Student: The target is a reverse transcriptase from the 50 kb inversion clade, possibly just one domain of it: MTDLGNLSYFLGMEFTHTSAGLLMHQSKYAKELLKRFNMSSCNPVSNQVETNLKLTCDEDGESVDATKFKQIVGSLRFLCNTRPDLIFGLGLVSRFMCNPKKSHMLAAKRLLRYVQGTTDYGVLFPTKSQKS

The starting antibody Fv, numbered sequentially along its heavy chain (HC) and light chain (LC), is: VH: QVQLQQSDAELVKPGASVKISCKASGYTFTHHNMHWAKQKPEQGLEWIGYIILIYGPAKYNEKFKGKATLTADKSSSTAYMQLNSLTSEDSAVYFCKRDDKPHWGQGTTLTVSS VL: DIQMTQSPASLSVSVGETVTITCRASENVDGELAWYQQKQGKSPQLLVYAGSILQDGVPSRFSGSGSGTQYSLKINSLQSEDFGSYYCQHSYGIPETFGGGTRLEIK

Co-folded model of the target and the binder:
């Protein structure tokens, strides 16, 4: 196509020209995902996983809505198309799809909080080097 | 052990500015947001704002826009809050707080005296 | 802004009693709620996060419960070291407002 600058949305992907190059992202999808799970007003976090966090089966933990948990994980998986930074954190929580506990839901919601702070992130195709 | 060490108490004159520091240890500094709160003597807590350390911007309670400026130095794991145009209403204890799971600094007492 | 209405504002009770402090949010905060204890002259200390998860090292006589807009902190069999001030805070959105606090005093 001759001008991607005016084609802002294509097959679930968005394209934005920046001074550093062409950014392929899913900002609209990310915002809609946050709204779907009532996280549009949440406070963001700087990172997906707290340092030294170890998720266990948490057999004694409070059970949560497994359908909601699966929907969060599935929705985040689609976002990984432009957000390879999510792959590790999503992998950690995906292990608990059958019987999620509150600790697992908290970890999944932390991923959503990370997305809230980074809704305009994507894959950058650079046109020039950045300079300080 | 997460630890947030704040700078010493300050005594300043009206109209001055002050910069309060909060040095973090025991966790990866950029993996958490740093929040700030104000507590006047015998009163409750007010949330000032926070800074997203990995991605940059600070966000503020509207009440404190123009009063407070939040910054950080990643190389020293230190967050800062600058308070401008000080008045007696700014006299309080100021806390830094890490998010998720919250940990609090010890507080910095600011006294603005004419 | 989400308003946090904490009650009671003060409470005078004896050692061994059970107390409940409540915090009502003006909007759904989806479990993003913490409870803090603050001794006079000290910084707040985390008791409960995520509405119901007890922080490591906090005695099991403390418990948090609730969802949506209604949250409670319960202290069973009150001890002398439990007197002080208590605050809730949501972390759902900006600003992260605090409850007005509850002063817990010896009767």
């Amino acid at each position: 196509m001759t001008d991607l600058g005016n084609l802002s949305y294509f097959l679930g992907m968005e394209f934005t020209h920046t001074s550093a190059g062409l950014l392929m992202h899913q900002s609209k999808y990310a915002k809609e995902l946050l709204k779907r799970f009532n996280m549009s007003s949440c406070n963001p976090v700087s990172n997906q996983v707290e340092t030294n966090l170890k998720l266990t089966c948490d057999e004694d933990g409070e059970s949560v809505d497994a359908t909601k948990f699966k929907q969060i994980v599935g929705s985040l998986r689609f976002l990984c198309n432009t957000r390879p930074d999510l792959i590790f954190g999503l992998g950690l929580v995906s292990r608990f799809m059958c019987n999620p506990k509150k600790s697992h839901m908290l970890a999944a919601k932390r991923l959503l909080r990370y997305v809230q702070g980074t809704t305009d992130y994507g894959v950058l195709f650079p046109t020039k080097s950045q300079k300080s | 052990q997460v630890q947030l060490q704040q700078s010493d108490a300050e005594l300043v004159k009206p109209g001055a500015s002050v910069k309060i520091s909060c040095k973090a240890s025991g966790y990866t500094f950029t993996h958490h947001n740093m929040h700030w709160a104000k507590q006047k003597p015998e009163q409750g807590l007010e949330w000032i704002g926070y800074i997203i350390l990995i991605y940059g911007p600070a966000k503020y309670n509207e009440k404190f826009k123009g009063k407070a400026t939040l910054t950080a130095d990643k190389s020293s794991s230190t967050a800062y809050m600058q308070l401008n145009s000080l008045t007696s209403e700014d006299s309080a204890v100021y806390f830094c707080k890490r998010d998720d799971k919250p940990h609090w600094g010890q507080g910095t007492t600011l006294t603005v005296s004419s | 802004d989400i308003q946090m209405t904490q009650s009671p504002a003060s409470l005078s009770v004896s050692v061994g009693e059970t107390v409940t402090i409540t915090c009502r949010a003006s909007e759904n905060v989806d479990g993003e709620l913490a409870w803090y204890q603050q001794k006079q002259g000290k910084s707040p200390q985390l008791l409960v996060y995520a509405g119901s998860i007890l922080q490591d090292g906090v005695p099991s006589r403390f418990s948090g419960s609730g969802s949506g807009t209604q949250y409670s902190l319960k202290i069973n069999s009150l001890q002398s070291e439990d007197f002080g001030s208590y605050y809730c805070q949501h972390s759902y959105g900006i600003p992260e407002t605090f409850g007005g606090g509850t002063r817990l005093e010896i009767k």

Tutor: Every structure and binding outcome here is computed from a model's assessment of the interface, and none is measured.

Student: What happens with HC N33L and LC S52R together?

Tutor: The calculation disfavors this variant. Originally, HC N33 in CDR-H1 hydrogen-bonds to the target's P44 backbone and S46, while LC S52 in CDR-L2 bonds to target K102. The variant has no reliable pose. Leucine lacks a polar group, and arginine may repel lysine, but neither mutation can be blamed individually.

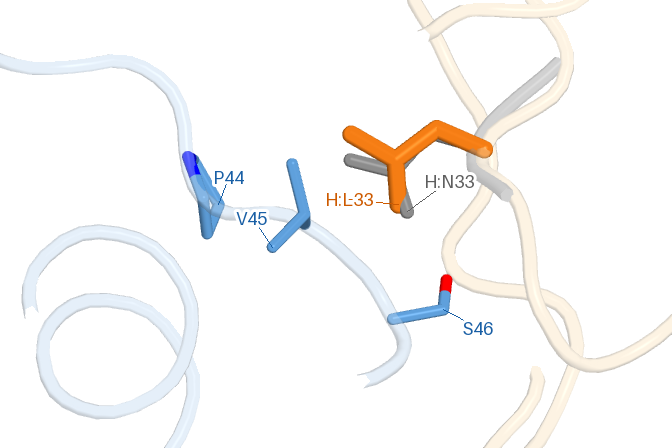
HC N33L laid onto the earlier pose near target P44, V45 and S46, with the old side chain gray, the new orange and the target blue. Dashes in these pictures mark polar contacts in a single prediction; the text goes by what most predictions agree on, which may be fewer bonds.

Student: And LC D30S?

Tutor: By the model, it is less likely to bind. LC D30, in CDR-L1, forms salt bridges with target K68 and K109, plus a backbone hydrogen bond to K109. The serine variant cannot be placed confidently, which suggests that these helical lysines need a negative partner.

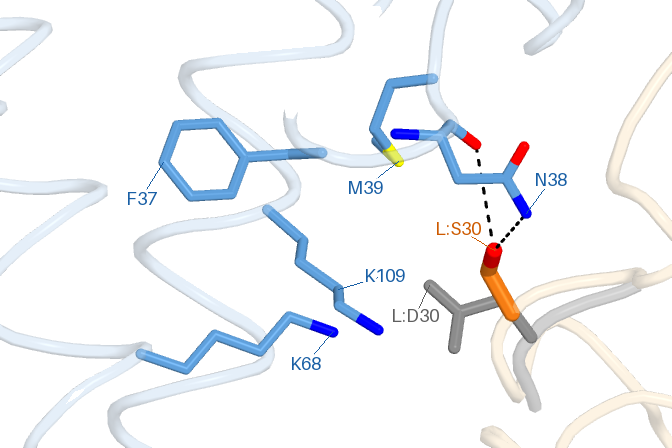
LC D30S with target F37, N38, M39, K68 and K109.

Student: What about HC I52T, in CDR-H2?

Tutor: The predicted chance of binding is about the same. Isoleucine rests against target P44, whereas the smaller threonine only grazes it. HC Y55 gains packing against target S46, perhaps compensating. The starting design remains the running best.

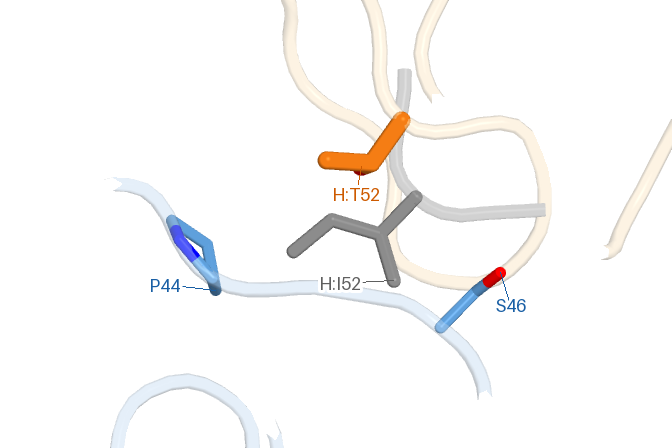
HC I52T beside target P44 and S46.

Student: How do LC Y92W and LC I94N fare, both in CDR-L3?

Tutor: The model finds this variant more likely to bind, and it becomes the running best. Tyrosine packs against target N38 and hydrogen-bonds to its backbone. Tryptophan gives up that bond, but its broader ring covers both N38 and M39. LC position 94 only brushes target S41 and N43 with either residue. Elsewhere, LC E32 gains a salt bridge to target K109, and HC D99 loses one to target R113. The wider packing may help, although the mutations' effects cannot be separated.

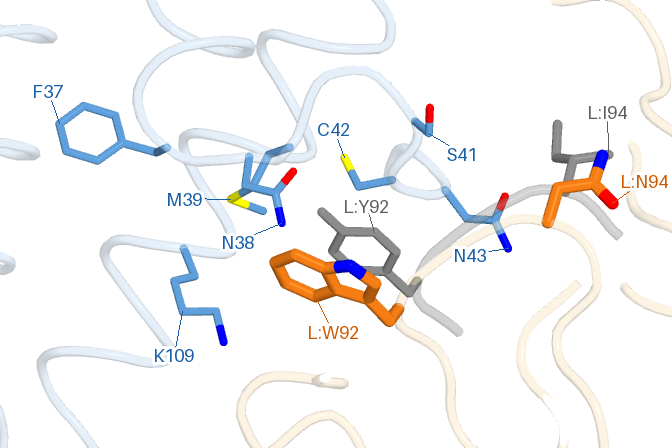
LC Y92W and LC I94N with target N38, M39, S41, N43 and neighbors.

Student: Suppose we add HC I52F and LC E96Y.

Tutor: That pair is disfavored against the running best. Beforehand, HC I52 lies against target P44, and LC E96 in CDR-L3 packs against and hydrogen-bonds to target N43. Afterward, the model settles on no dependable arrangement. Either aromatic ring might crowd this target loop.

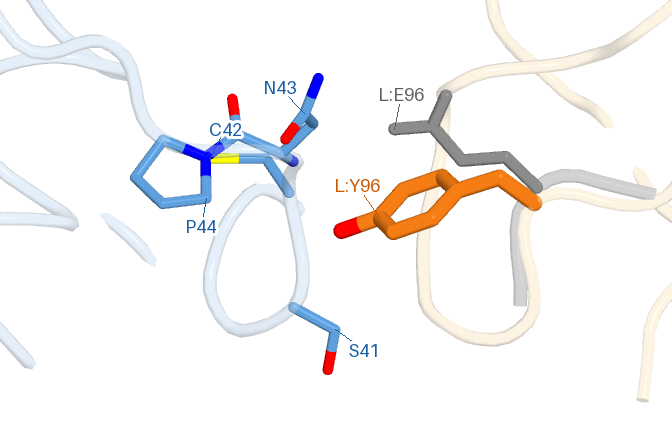
LC E96Y near target S41, C42, N43 and P44.

Student: What does LC G51Y do in CDR-L2?

Tutor: It makes binding less likely, by the model. Glycine hardly reaches target K102, while tyrosine packs against it, and LC E32 gains a bridge to target R113. However, LC S52 loses a hydrogen bond to target E62. That loss, or strain from replacing a flexible glycine, may outweigh the gains.

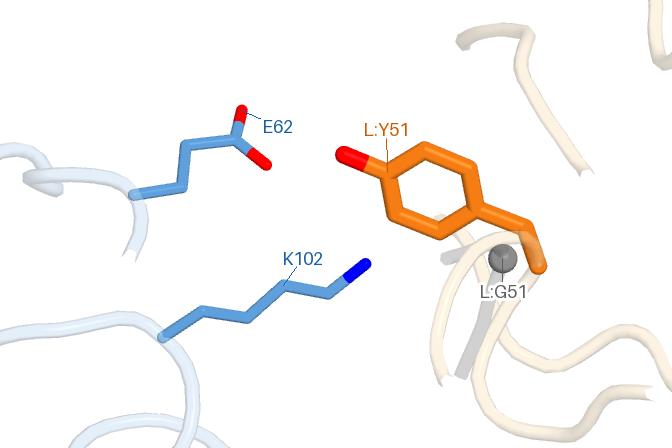
LC G51Y with target E62 and K102.

Student: How about HC D99T with LC E32D?

Tutor: The calculation shows no real preference. HC D99, in CDR-H3, only skims target V45 and R113, and threonine makes no lasting contact. In CDR-L1, LC D32 keeps the glutamate's bridge to target K109 and adds one to R113, while HC D100 stops packing against target R110. These shifts may cancel, and neither mutation is kept.

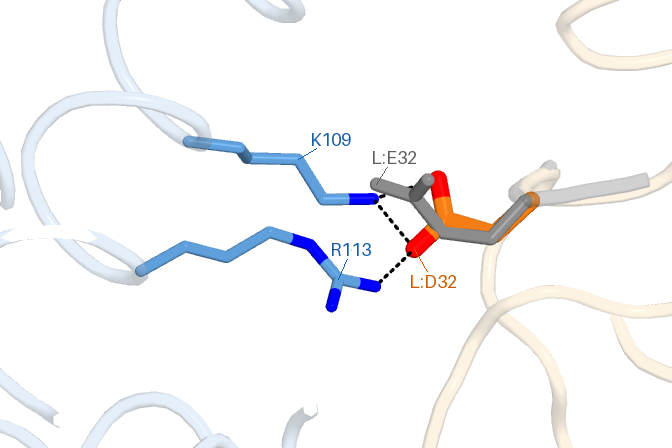
LC E32D with target K109 and R113.

Student: And HC H31Y with HC N33V, both in CDR-H1?

Tutor: Binding is about as likely as before, by the model. Histidine packs against and hydrogen-bonds to target N47, whereas tyrosine only grazes S46 and N47. Valine trades asparagine's two hydrogen bonds for packing against target V45. New salt bridges, from HC K101 to target E50 and LC E32 to target R113, may offset the losses. The running best stands.

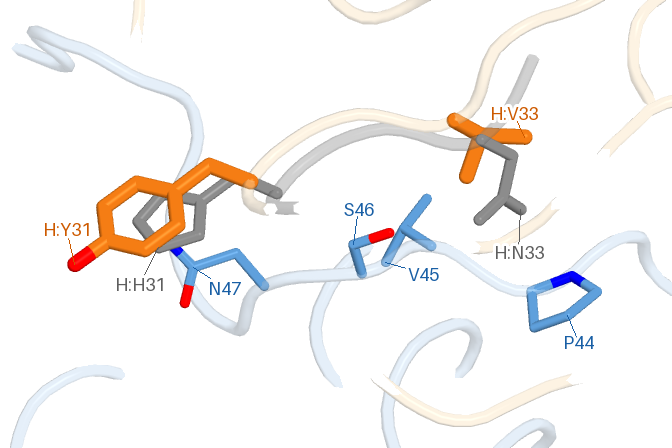
HC N33V and HC H31Y along target P44, V45, S46 and N47.

Student: What does LC E32D do alone?

Tutor: It leaves the prediction essentially level and is not kept. Both acids form a salt bridge with target K109, so the shorter side chain apparently serves equally well here.

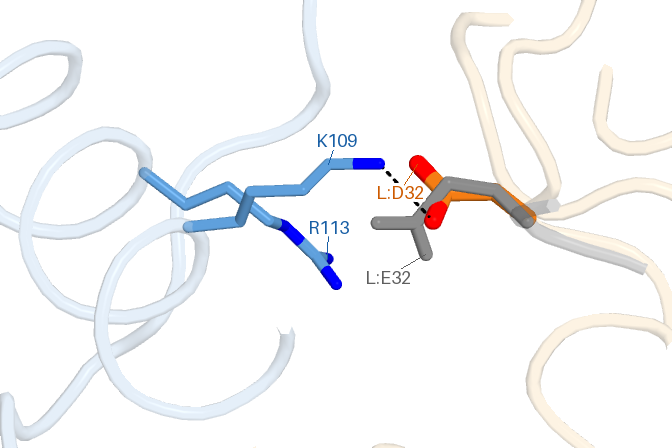
LC E32D beside target K109 and R113.

Student: What about HC N33H?

Tutor: The calculation strongly disfavors it. Asparagine's hydrogen bonds to target P44 and S46 give way to a complex with no trustworthy pose. Histidine can hydrogen-bond too, and valine is tolerated here alongside HC H31Y, so size or shape may matter more than polarity.

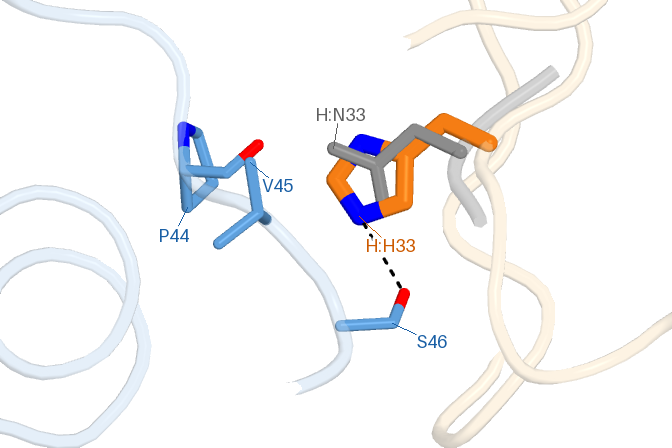
HC N33H near target P44, V45 and S46.

Student: How do HC K101R and LC G31D turn out?

Tutor: Together they are favored, giving a new running best. In CDR-H3, lysine scarcely reaches target E50, but arginine forms a salt bridge with it. In CDR-L1, glycine has no stable contact, while aspartate packs against and bridges to target K102. LC E32 also gains a bridge to target R113, and HC D100 shifts its packing from target R110 to E50. Matching opposite charges plausibly explains the gain, though the credit belongs to the pair.

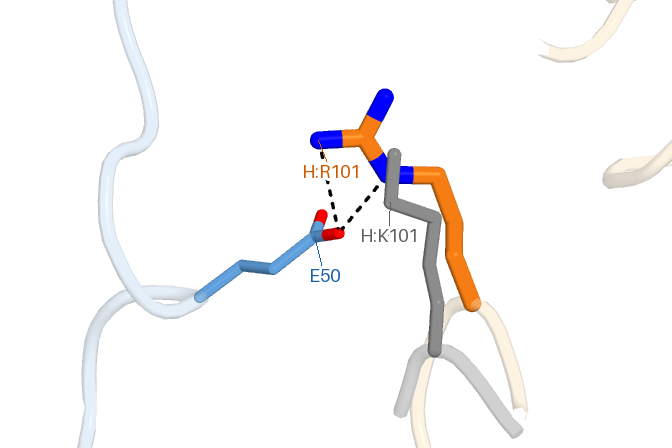
HC K101R with target E50.

Student: And LC S91D, in CDR-L3?

Tutor: This variant is more likely to bind, by the model, and takes over as the running best. Serine already has a backbone hydrogen bond with target R113. Aspartate preserves it and adds a salt bridge to the same arginine. As the only mutation, it is good evidence that negative charge suits this spot.

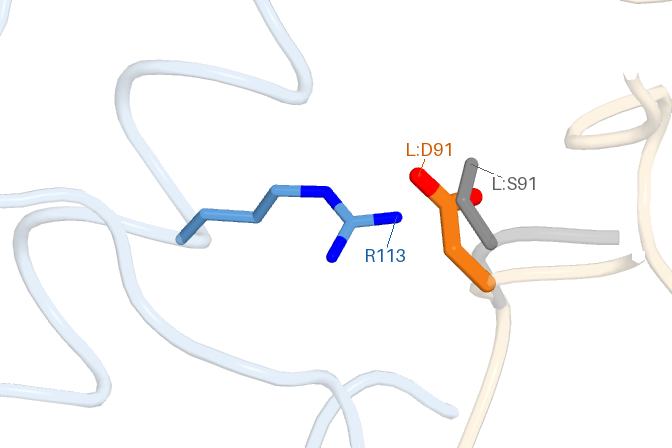
LC S91D with target R113.

Student: What comes of LC I53L, in CDR-L2?

Tutor: The computed outlook hardly moves. Both residues pack against target K102, as expected of similar hydrophobic side chains, though LC A50 stops packing against that lysine. Isoleucine stays.

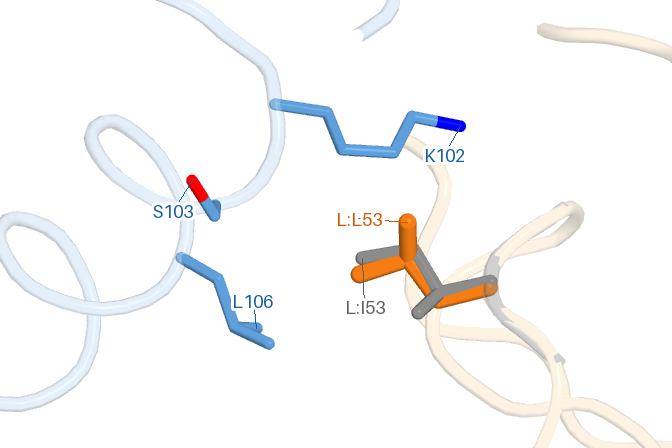
LC I53L near target K102, S103 and L106.

Student: What if LC E32D is combined with LC D91A?

Tutor: The model rates that less likely to bind. Alanine keeps the backbone bond to target R113 but loses the salt bridge. LC D32 still bridges to R113, yet loses glutamate's packing and bridge to target K109. LC Y49 and LC A50 also lose packing against target L106 and K102, respectively, while LC W92 gains a backbone bond with target N43. Since LC E32D alone is neutral in an earlier background, the missing charge at LC 91 is the likelier cause, though this is an inference.

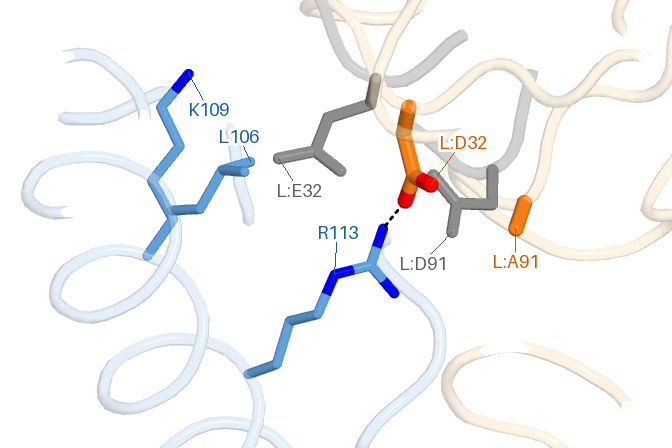
LC E32D and LC D91A with target L106, K109 and R113.

Student: And HC P102A, in CDR-H3?

Tutor: The calculation neither favors nor disfavors it. Neither proline nor alanine holds a contact with the target, and LC A50's lost packing against target K102 appears to matter little. The running best is unchanged.

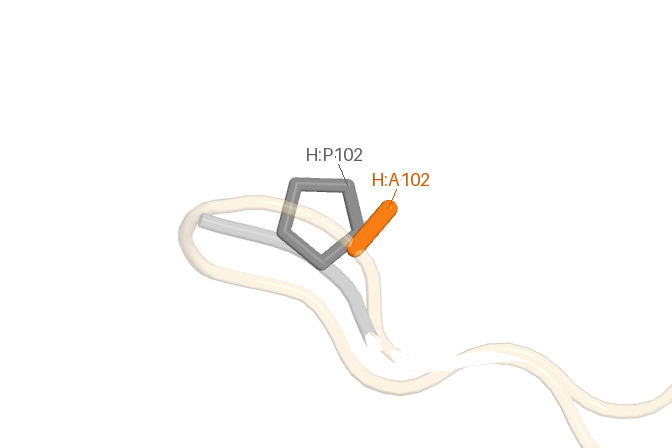
HC P102A, with no target residue close enough to be drawn.

Student: Which design is best overall?

Tutor: The one carrying HC K101R with LC G31D, S91D, Y92W and I94N. The calculation favors it far above the start, with moderate confidence in its interface: VH: QVQLQQSDAELVKPGASVKISCKASGYTFTHHNMHWAKQKPEQGLEWIGYIILIYGPAKYNEKFKGKATLTADKSSSTAYMQLNSLTSEDSAVYFCKRDDRPHWGQGTTLTVSS VL: DIQMTQSPASLSVSVGETVTITCRASENVDDELAWYQQKQGKSPQLLVYAGSILQDGVPSRFSGSGSGTQYSLKINSLQSEDFGSYYCQHDWGNPETFGGGTRLEIK

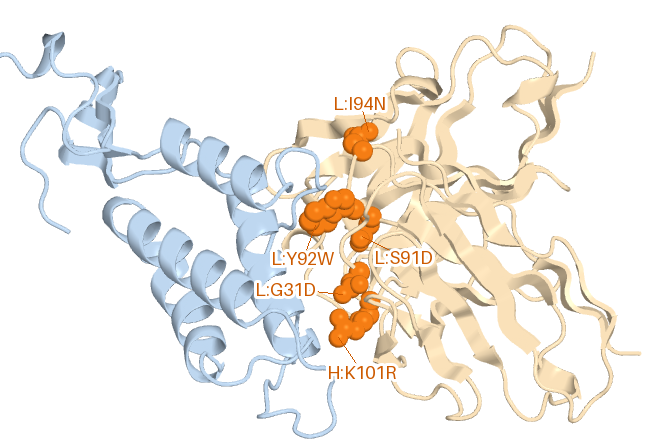
The final complex, with the target pale blue, the binder pale orange and side chains that differ from the start as orange spheres.

Student: So what does this target want from a binder?

Tutor: Chiefly, the predictions favor acids facing its positively charged helices: LC D30 for target K68 and K109, LC D31 for K102, LC E32 for K109 and R113, LC D91 for R113, and HC D100 for R110. Target E50 takes the opposite charge, from HC R101.

Along the target's loops, the favored design combines packing and hydrogen bonds. LC W92 covers target N38 and M39, LC E96 bonds to N43, compact HC N33 bonds to P44 and S46, and HC Y55 meets Y121. Small LC A50 and LC S52 fit beside target K102.

The predictions argue against removing the charge at LC 30 and probably LC 91, or placing histidine at HC 33 or tyrosine at LC 51. Leucine at HC 33 with arginine at LC 52 is also disfavored, as are aromatics at HC 52 and LC 96, though only as pairs.